# Binder edits against Phosphoribosylformylglycinamidine synthase subunit PurS

The target was phosphoribosylformylglycinamidine synthase subunit PurS from Alphaproteobacteria.

Target sequence: MTIDVIIDIFPKKEVLNPETEAVKKTLSNLGYKNIDELVLSKQIKLSFKNLNEEDCIYQSKLMCDQILVNTNIQDYEISLLKKD

Starting nanobody, numbered sequentially along the chain: QVQLVESGGGLVQAGGSLKVSCAASGRTGPLLMMAWFRQAPGKEREFVSGIGLKGDTKYADSVKGRFTISRDNTKNTVSLQMDSLKPEDTAVYYCAASEKLSPHIDRPESYAYWGQGTQVTVSS

Folding the sequences together gives this model.
């Protein structure tokens, strides 16, 4: 049995992101003038075996804090992938 | 599809105690963070206390040592025990919950689900 976790990683609003600024400039030059906000983000999907949901979330948080996220310039959100 | 219902508010004398509770229903996955916020007339909503999935807690400085948050993960119920109440604690207390874990347990934008609030009034 596996449990899937989604980690969304995105720049902090207060920190300038050069890739985002480059994309925004290019879109503006191409004539796209009505964009209010552009956010470039990364998603990581983890599949865990033989671990309960609480521990999957907690281990994912530790991974974010240790390696997956640069917490000086990025934020993250962790969720379980829902099955309907 | 998560619905939050607060209960337990009321009128209490200064120095007294009160417990507010919040029950979550209708969800299909676990609530990873739950919190209490409060709003007094004419003021912005402020963080009171929050609790994560593993029972880790955070408190606003103004309530530390007087308030205790707890949760029952099997019932998705969060409670706030409020002791040594002061008139300044008078507010509508809102339960909040999220299906996402965020490092910002004390920010309202971290929470997708909100209850309707329960009034707590502390008289002198």

All structures and binding outcomes reported here were computed by structure-based prediction; none was measured.

## Step 1: Leucine in place of Pro30, glutamate in place of Asp56

Pro30, in the binder's CDR1, packed against target Leu80, a strand residue. Asp56, in CDR2, had no steady target contact. Taken together, the two edits were predicted to favor binding, and both were carried forward. Leu30 kept the Leu80 contact, while Glu56 hydrogen-bonded to and packed against target Tyr58, on a helix. Glutamate's longer side chain may have helped it reach Tyr58, but the edits were not separated.

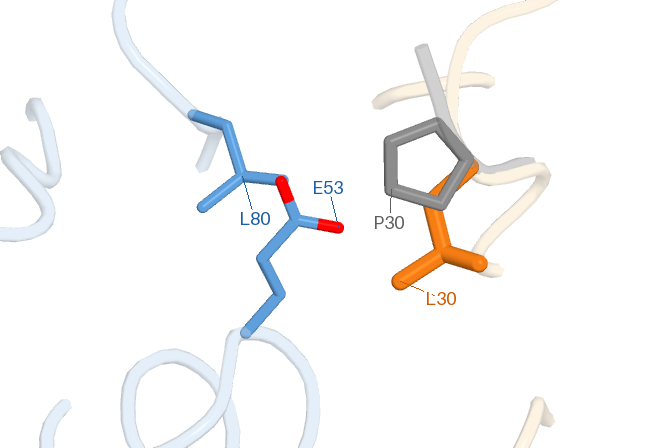
Leucine in place of Pro30 near target Glu53 and Leu80, with the old side chain in gray, the new one in orange and the target's residues in blue. Throughout, dashed lines are the polar contacts of just the one model drawn; the discussion ignores those that don't recur across predictions.

## Step 2: Asparagine in place of Lys100

Lys100, in CDR3, packed on target Glu77 and formed a salt bridge with it. The asparagine variant was predicted to be a weaker binder than the working design, and Lys100 stayed. Asn100 still packed on and hydrogen-bonded to Glu77, but the salt bridge was gone, as were two contacts with Tyr58, made by binder residues Leu53 and Leu101. The likely reason is charge: neutral asparagine cannot pair with Glu77 as lysine does.

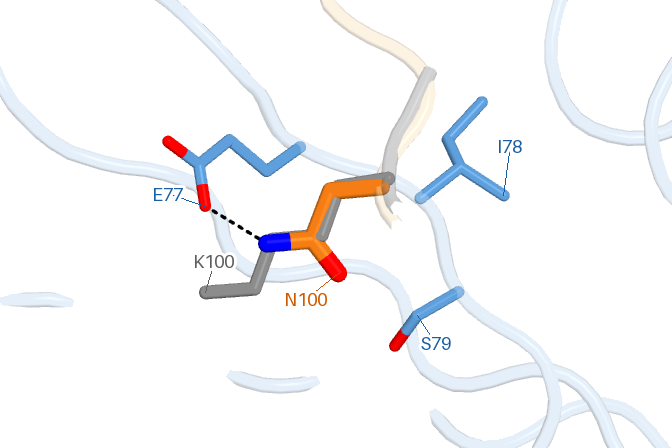
Asparagine in place of Lys100, shown with target Glu77, Ile78 and Ser79.

## Step 3: Arginine in place of Pro103

Pro103, in CDR3, packed on target Tyr76. The binding call for arginine here was predicted as unchanged relative to the working design, and the edit was not carried forward. Arg103 kept the Tyr76 contact and added packing and a hydrogen bond to target Thr71. Those additions brought no predicted benefit, and the contacts do not show why.

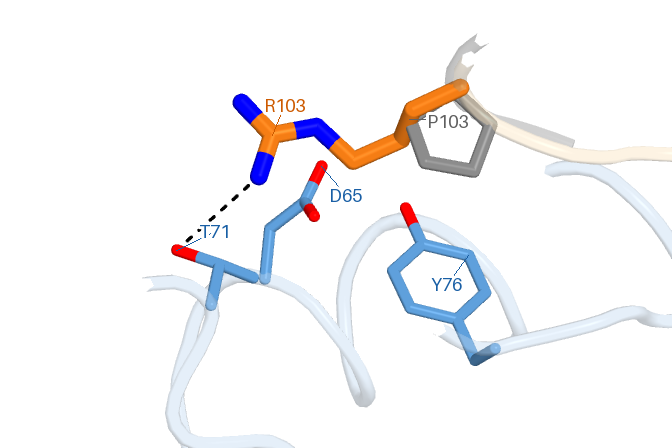
Arginine in place of Pro103, shown with target Asp65, Thr71 and Tyr76.

## Step 4: Arginine in place of Leu53, valine in place of Lys100

Leu53, in CDR2, packed on target Glu54, and its backbone hydrogen-bonded to Tyr58. Lys100 held its salt bridge with Glu77. Per the model, predicted binding after this pair of edits moved sharply downward, and neither was kept. The prediction could not place the altered binder reliably, so no new contacts can be read. Valine's lack of charge would remove the Glu77 salt bridge, though the share of each edit is unknown.

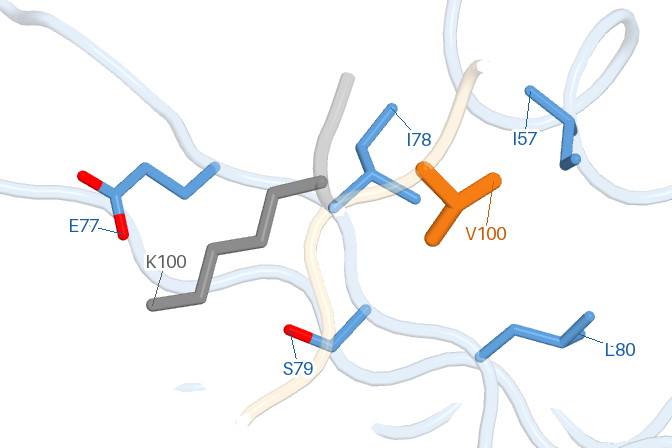
Valine in place of Lys100, shown with target Ile57, Glu77, Ile78, Ser79 and Leu80.

## Step 5: Asparagine in place of Leu32

Leu32, in CDR1, packed on target Ile57, a helix residue. The predicted binding call for asparagine was a loss, and Leu32 was retained. Asn32 still packed on Ile57, but the contacts that Leu53 and Glu56 made with Tyr58 disappeared. A polar amide probably suits the hydrophobic Ile57 less well than leucine does.

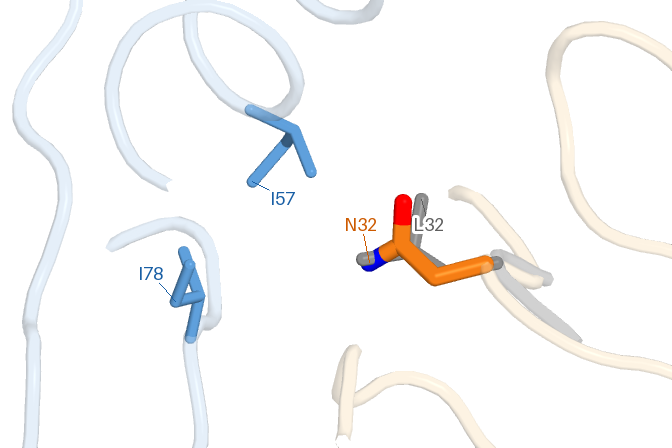
Asparagine in place of Leu32, shown with target Ile57 and Ile78.

## Step 6: Asparagine in place of Lys54, aspartate in place of Glu56, threonine in place of Leu101, valine in place of Ser102

In CDR2, Lys54 packed on target Glu54 and Tyr58 and formed a salt bridge with Asp55, while Glu56 engaged Tyr58. In CDR3, Leu101 packed on Ile57, Tyr58 and Lys61 and shared a backbone hydrogen bond with Ile78; Ser102 only grazed Tyr76. Taken together, the four edits were predicted to disfavor binding strongly, and none was kept. Asn54 and Asp56 made only slight contacts, and Val102 made none that lasted. Thr101 kept the backbone bond and engaged Ile78, but lost leucine's other packing. Threonine's smaller hydrophobic surface may have contributed, though the set cannot be untangled.

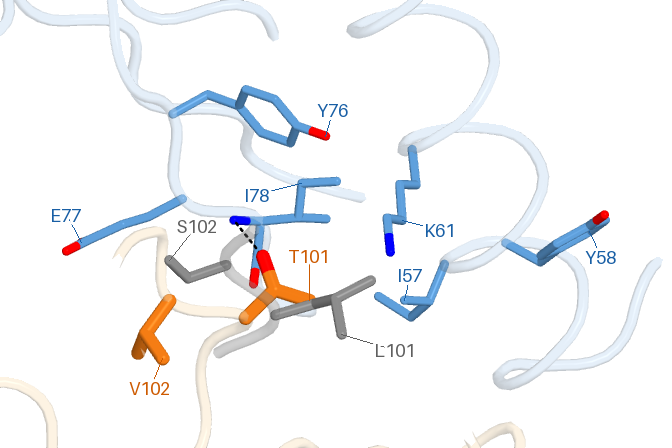
Threonine in place of Leu101 and valine in place of Ser102, shown with target Ile57, Tyr58, Lys61, Tyr76, Glu77 and Ile78.

## Step 7: Glycine in place of Leu32

Leu32 again supplied packing on target Ile57. The glycine variant was predicted to be a far weaker binder than the working design, and the edit was dropped. Gly32 had no steady target contact. Leu53 moved onto Ile57, but the Tyr58 contacts of Leu53 and Glu56 were lost. With no side chain, glycine offers nothing to cover Ile57, which probably explains much of the drop.

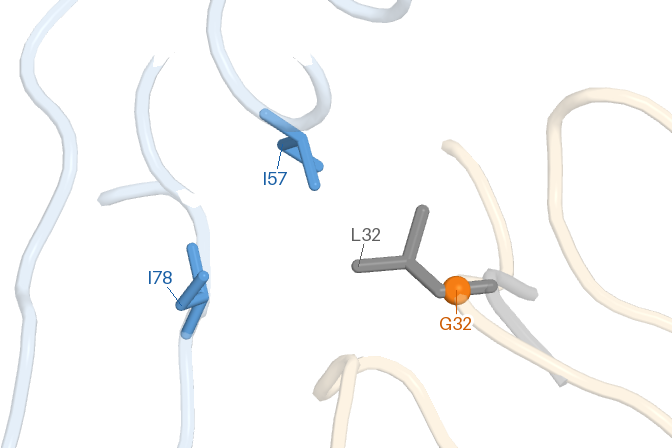
Glycine in place of Leu32, shown with target Ile57 and Ile78.

## Step 8: Tyrosine in place of Arg107

Arg107, in CDR3, made only slight contact with target Asp75. The binding call for tyrosine was predicted as unchanged relative to the working design, which kept its arginine. Tyr107 had no steady target contact. So little was touched beforehand that there was probably little to lose.

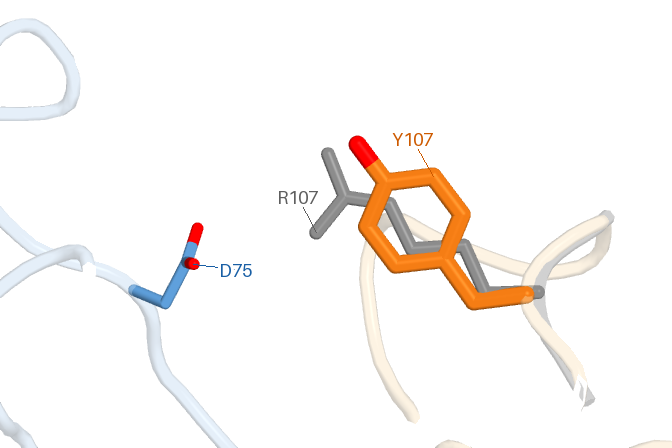
Tyrosine in place of Arg107, shown with target Asp75.

## Step 9: Phenylalanine in place of Leu32, arginine in place of Leu53, glycine in place of Lys100, tryptophan in place of Leu101

These four positions supplied packing on Ile57 (Leu32), contacts with Glu54 and Tyr58 (Leu53), the Glu77 salt bridge (Lys100), and packing on Ile57, Tyr58 and Lys61 plus the Ile78 backbone bond (Leu101). Per the model, predicted binding moved far downward, and the set was discarded. The altered binder had no reliable placement, so its contacts cannot be described. Glycine cannot replace lysine's charge, but the individual effects remain unresolved.

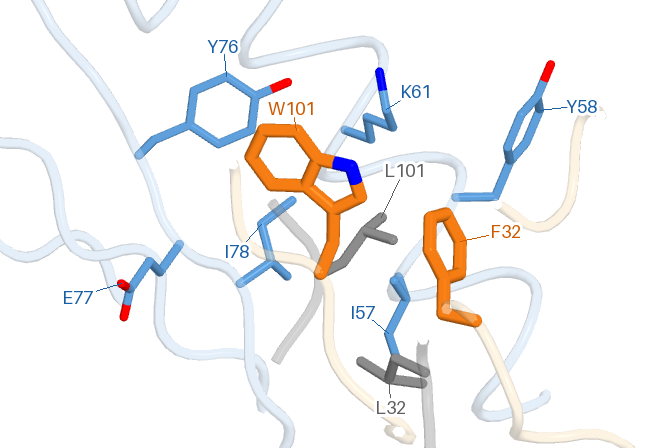
Tryptophan in place of Leu101 and phenylalanine in place of Leu32, shown with target Ile57, Tyr58, Lys61, Tyr76, Glu77 and Ile78.

## Step 10: Phenylalanine in place of Leu53, asparagine in place of Leu101

Leu53 packed on target Glu54 with a backbone hydrogen bond to Tyr58, and Leu101 packed on Ile57, Tyr58 and Lys61 beside its backbone bond to Ile78. The predicted binding call for the pair was a large loss, and both leucines stayed. Again, the model settled on no dependable arrangement. Asparagine is a poor hydrophobic substitute for Leu101, a plausible but unisolated cause.

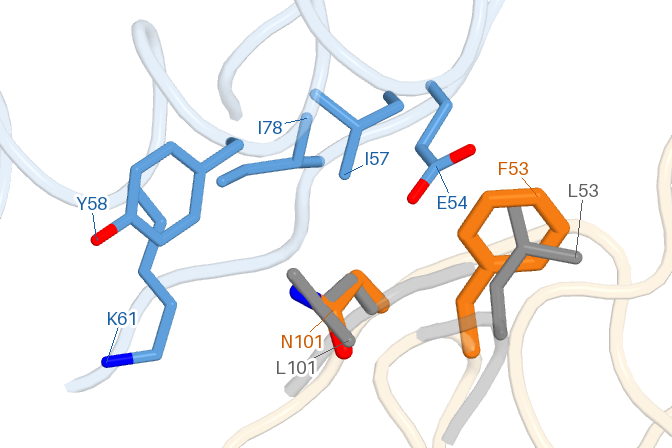
Asparagine in place of Leu101 and phenylalanine in place of Leu53, shown with target Glu54, Ile57, Tyr58, Lys61 and Ile78.

## Step 11: Histidine in place of Ser102

Ser102 touched target Tyr76 only lightly. Taken on its own, histidine here was predicted to disfavor binding, and serine was kept. His102 packed on Glu77, while Leu101 lost its contact with Tyr58. The bulkier ring may have disturbed its neighbor, outweighing the contact it gained.

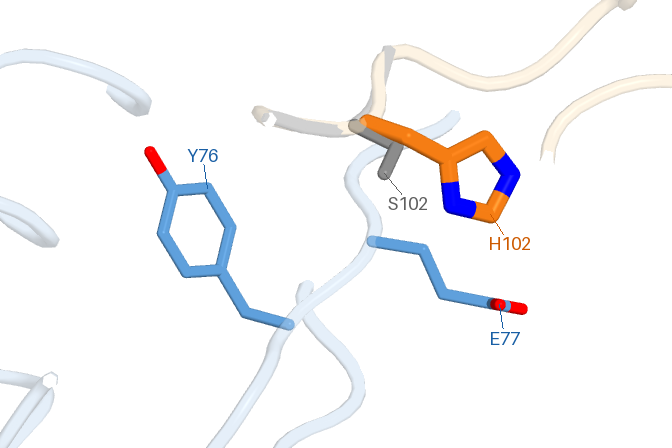
Histidine in place of Ser102, shown with target Tyr76 and Glu77.

## Step 12: Serine in place of Pro103

Pro103 packed on target Tyr76. The serine variant was predicted to be a stronger binder than the working design, and Ser103 was carried forward. It kept the Tyr76 packing and added a hydrogen bond to Asp75, a backbone-to-backbone bond with Tyr76, and a side-chain bond to that residue's backbone. Elsewhere, His104 hydrogen-bonded to Lys12 and Arg107 formed a salt bridge with Glu14, while Leu30 lost Leu80. Serine's small hydroxyl side chain can hydrogen-bond where proline's cannot, a likely advantage.

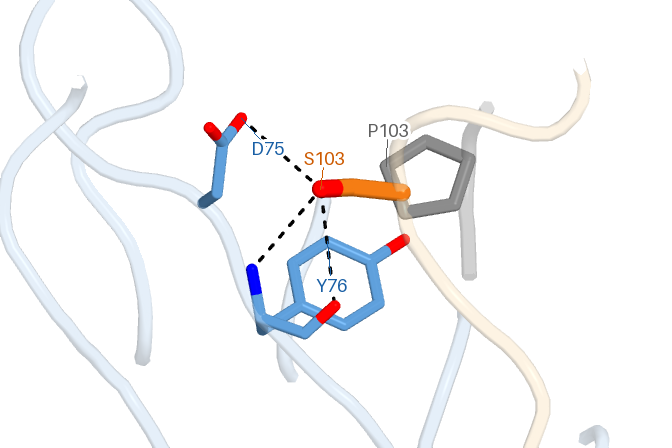
Serine in place of Pro103, shown with target Asp75 and Tyr76.

## Step 13: Isoleucine in place of Leu53

Leu53 now packed on both Glu54 and Tyr58 of the target, with its backbone hydrogen bond to Tyr58. The binding call for isoleucine was predicted as weakened relative to the working design, so leucine remained. Ile53 kept only Glu54; Glu56 and Leu101 also lost Tyr58, though Leu101 gained Ile78. The two side chains are equally hydrophobic in character, so their different branching may matter here.

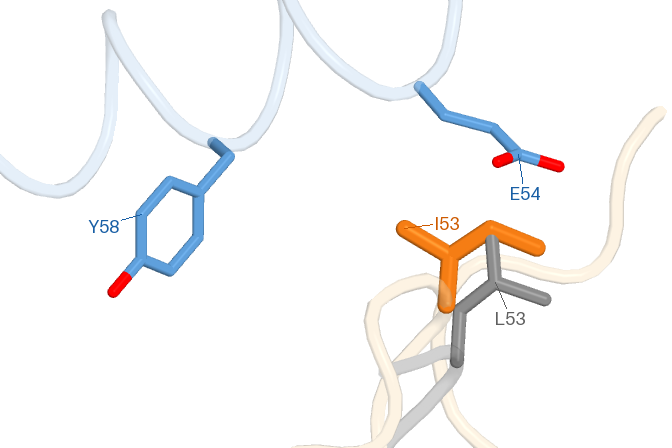
Isoleucine in place of Leu53, shown with target Glu54 and Tyr58.

## Step 14: Lysine in place of Glu99

Glu99, in CDR3, formed a salt bridge with target Lys82. Per the model, predicted binding moved neither up nor down, and the edit was not adopted. Lys99 lost that bridge and only brushed Ile78 and Ser79. Lysine cannot pair with another lysine, so the original bridge probably contributed little.

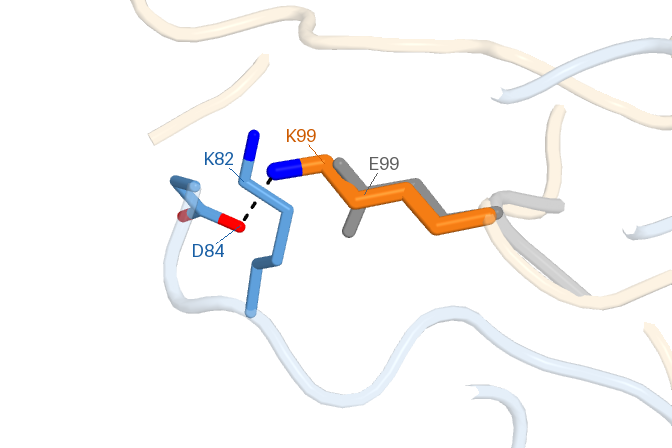
Lysine in place of Glu99, shown with target Lys82 and Asp84.

## Step 15: Glycine in place of Leu53, tyrosine in place of Lys54

Leu53 engaged Glu54 and Tyr58; Lys54 packed on the same two target residues and bridged to Asp55. The predicted binding call for the pair was a loss, and neither edit was kept. Gly53 had no steady contact. Tyr54 packed on Ile57 and Tyr58 and hydrogen-bonded to the backbone of Glu54, but Glu56 lost Tyr58 and Lys100 lost its packing on Glu77. Tyrosine's new contacts apparently did not make up for the missing leucine side chain and the other losses.

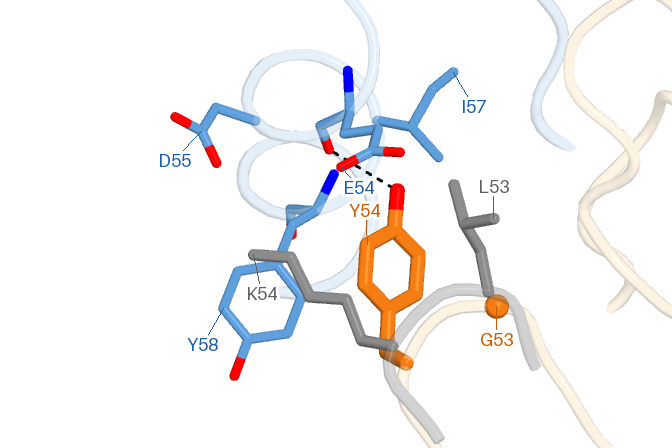
Tyrosine in place of Lys54 and glycine in place of Leu53, shown with target Glu54, Asp55, Ile57 and Tyr58.

## Step 16: Leucine in place of Gly52, serine in place of Lys54

Gly52, in CDR2, lightly touched target Tyr58, while Lys54 held its packing and its Asp55 salt bridge. Taken together, these edits were predicted to be binding-neutral, and the working design was left as it was. Leu52 packed on Lys61, and Glu56 exchanged its Tyr58 hydrogen bond for a salt bridge with Lys61. Ser54 barely met Tyr58, and Leu53 lost that residue. The new Lys61 contacts may have offset the losses.

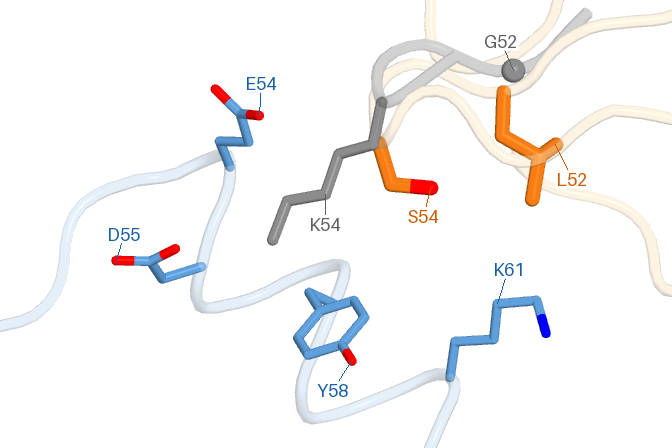
Serine in place of Lys54 and leucine in place of Gly52, shown with target Glu54, Asp55, Tyr58 and Lys61.

## Step 17: Valine in place of Met33, leucine in place of Gly52, isoleucine in place of Leu53, serine in place of Lys54

Met33, in CDR1, had no steady target contact; the three CDR2 residues had the roles described above. The four-edit variant was predicted to be a stronger binder than the working design, and all four edits were carried forward. Ile53 packed on Glu54 and Ile57, Leu52 on Lys61, and Ser54 on Tyr58. Glu56 bridged to Lys61, and Leu30 and Leu32 packed on Leu80. Compared with step 16, only Val33 and Ile53 were new, so the gain depended on one or both in this setting. Added hydrophobic contact is a plausible reason, but Val33 itself touched nothing steadily.

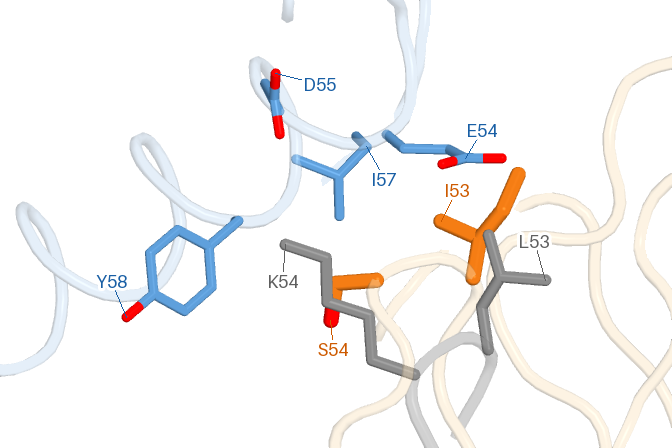
Serine in place of Lys54 and isoleucine in place of Leu53, shown with target Glu54, Asp55, Ile57 and Tyr58.

## Final design

The design from step 17 was the overall best, predicted to bind far better than the start.

Final sequence: QVQLVESGGGLVQAGGSLKVSCAASGRTGLLLVMAWFRQAPGKEREFVSGILISGETKYADSVKGRFTISRDNTKNTVSLQMDSLKPEDTAVYYCAASEKLSSHIDRPESYAYWGQGTQVTVSS

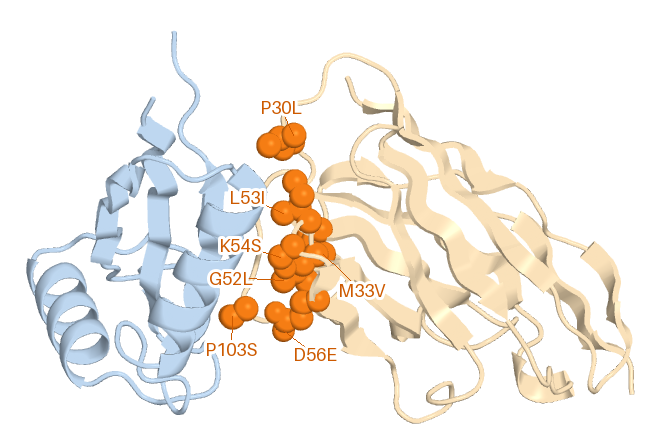
The whole final complex, with the target in pale blue, the binder in pale orange and the side chains that differ from the start as orange spheres.

## What this target wants from a binder

The predictions favor a hydrophobic patch against the target's helix and neighboring strand. Position 32 should stay leucine: asparagine was worse and glycine far worse. Leu30 suits Leu80, although it arrived together with Glu56. Position 53 depends on its surroundings: isoleucine lost alone but belonged to the best combination, while every set containing arginine, phenylalanine or glycine there fared worse.

Charge matters at two points. Lys100 should remain to pair with Glu77, and Glu56 can pair with Lys61 when Leu52 and Ser54 are present. The salt bridges at positions 54 and 99 appear dispensable, the former only in combination with other edits.

Along the strand, small, polar Ser103 is favored for its hydrogen bonds near Asp75 and Tyr76. Leu101 is best left alone, though its replacements were tried only in sets. Bulky histidine at position 102 is best avoided, while position 107 tolerated tyrosine in an earlier version of the design.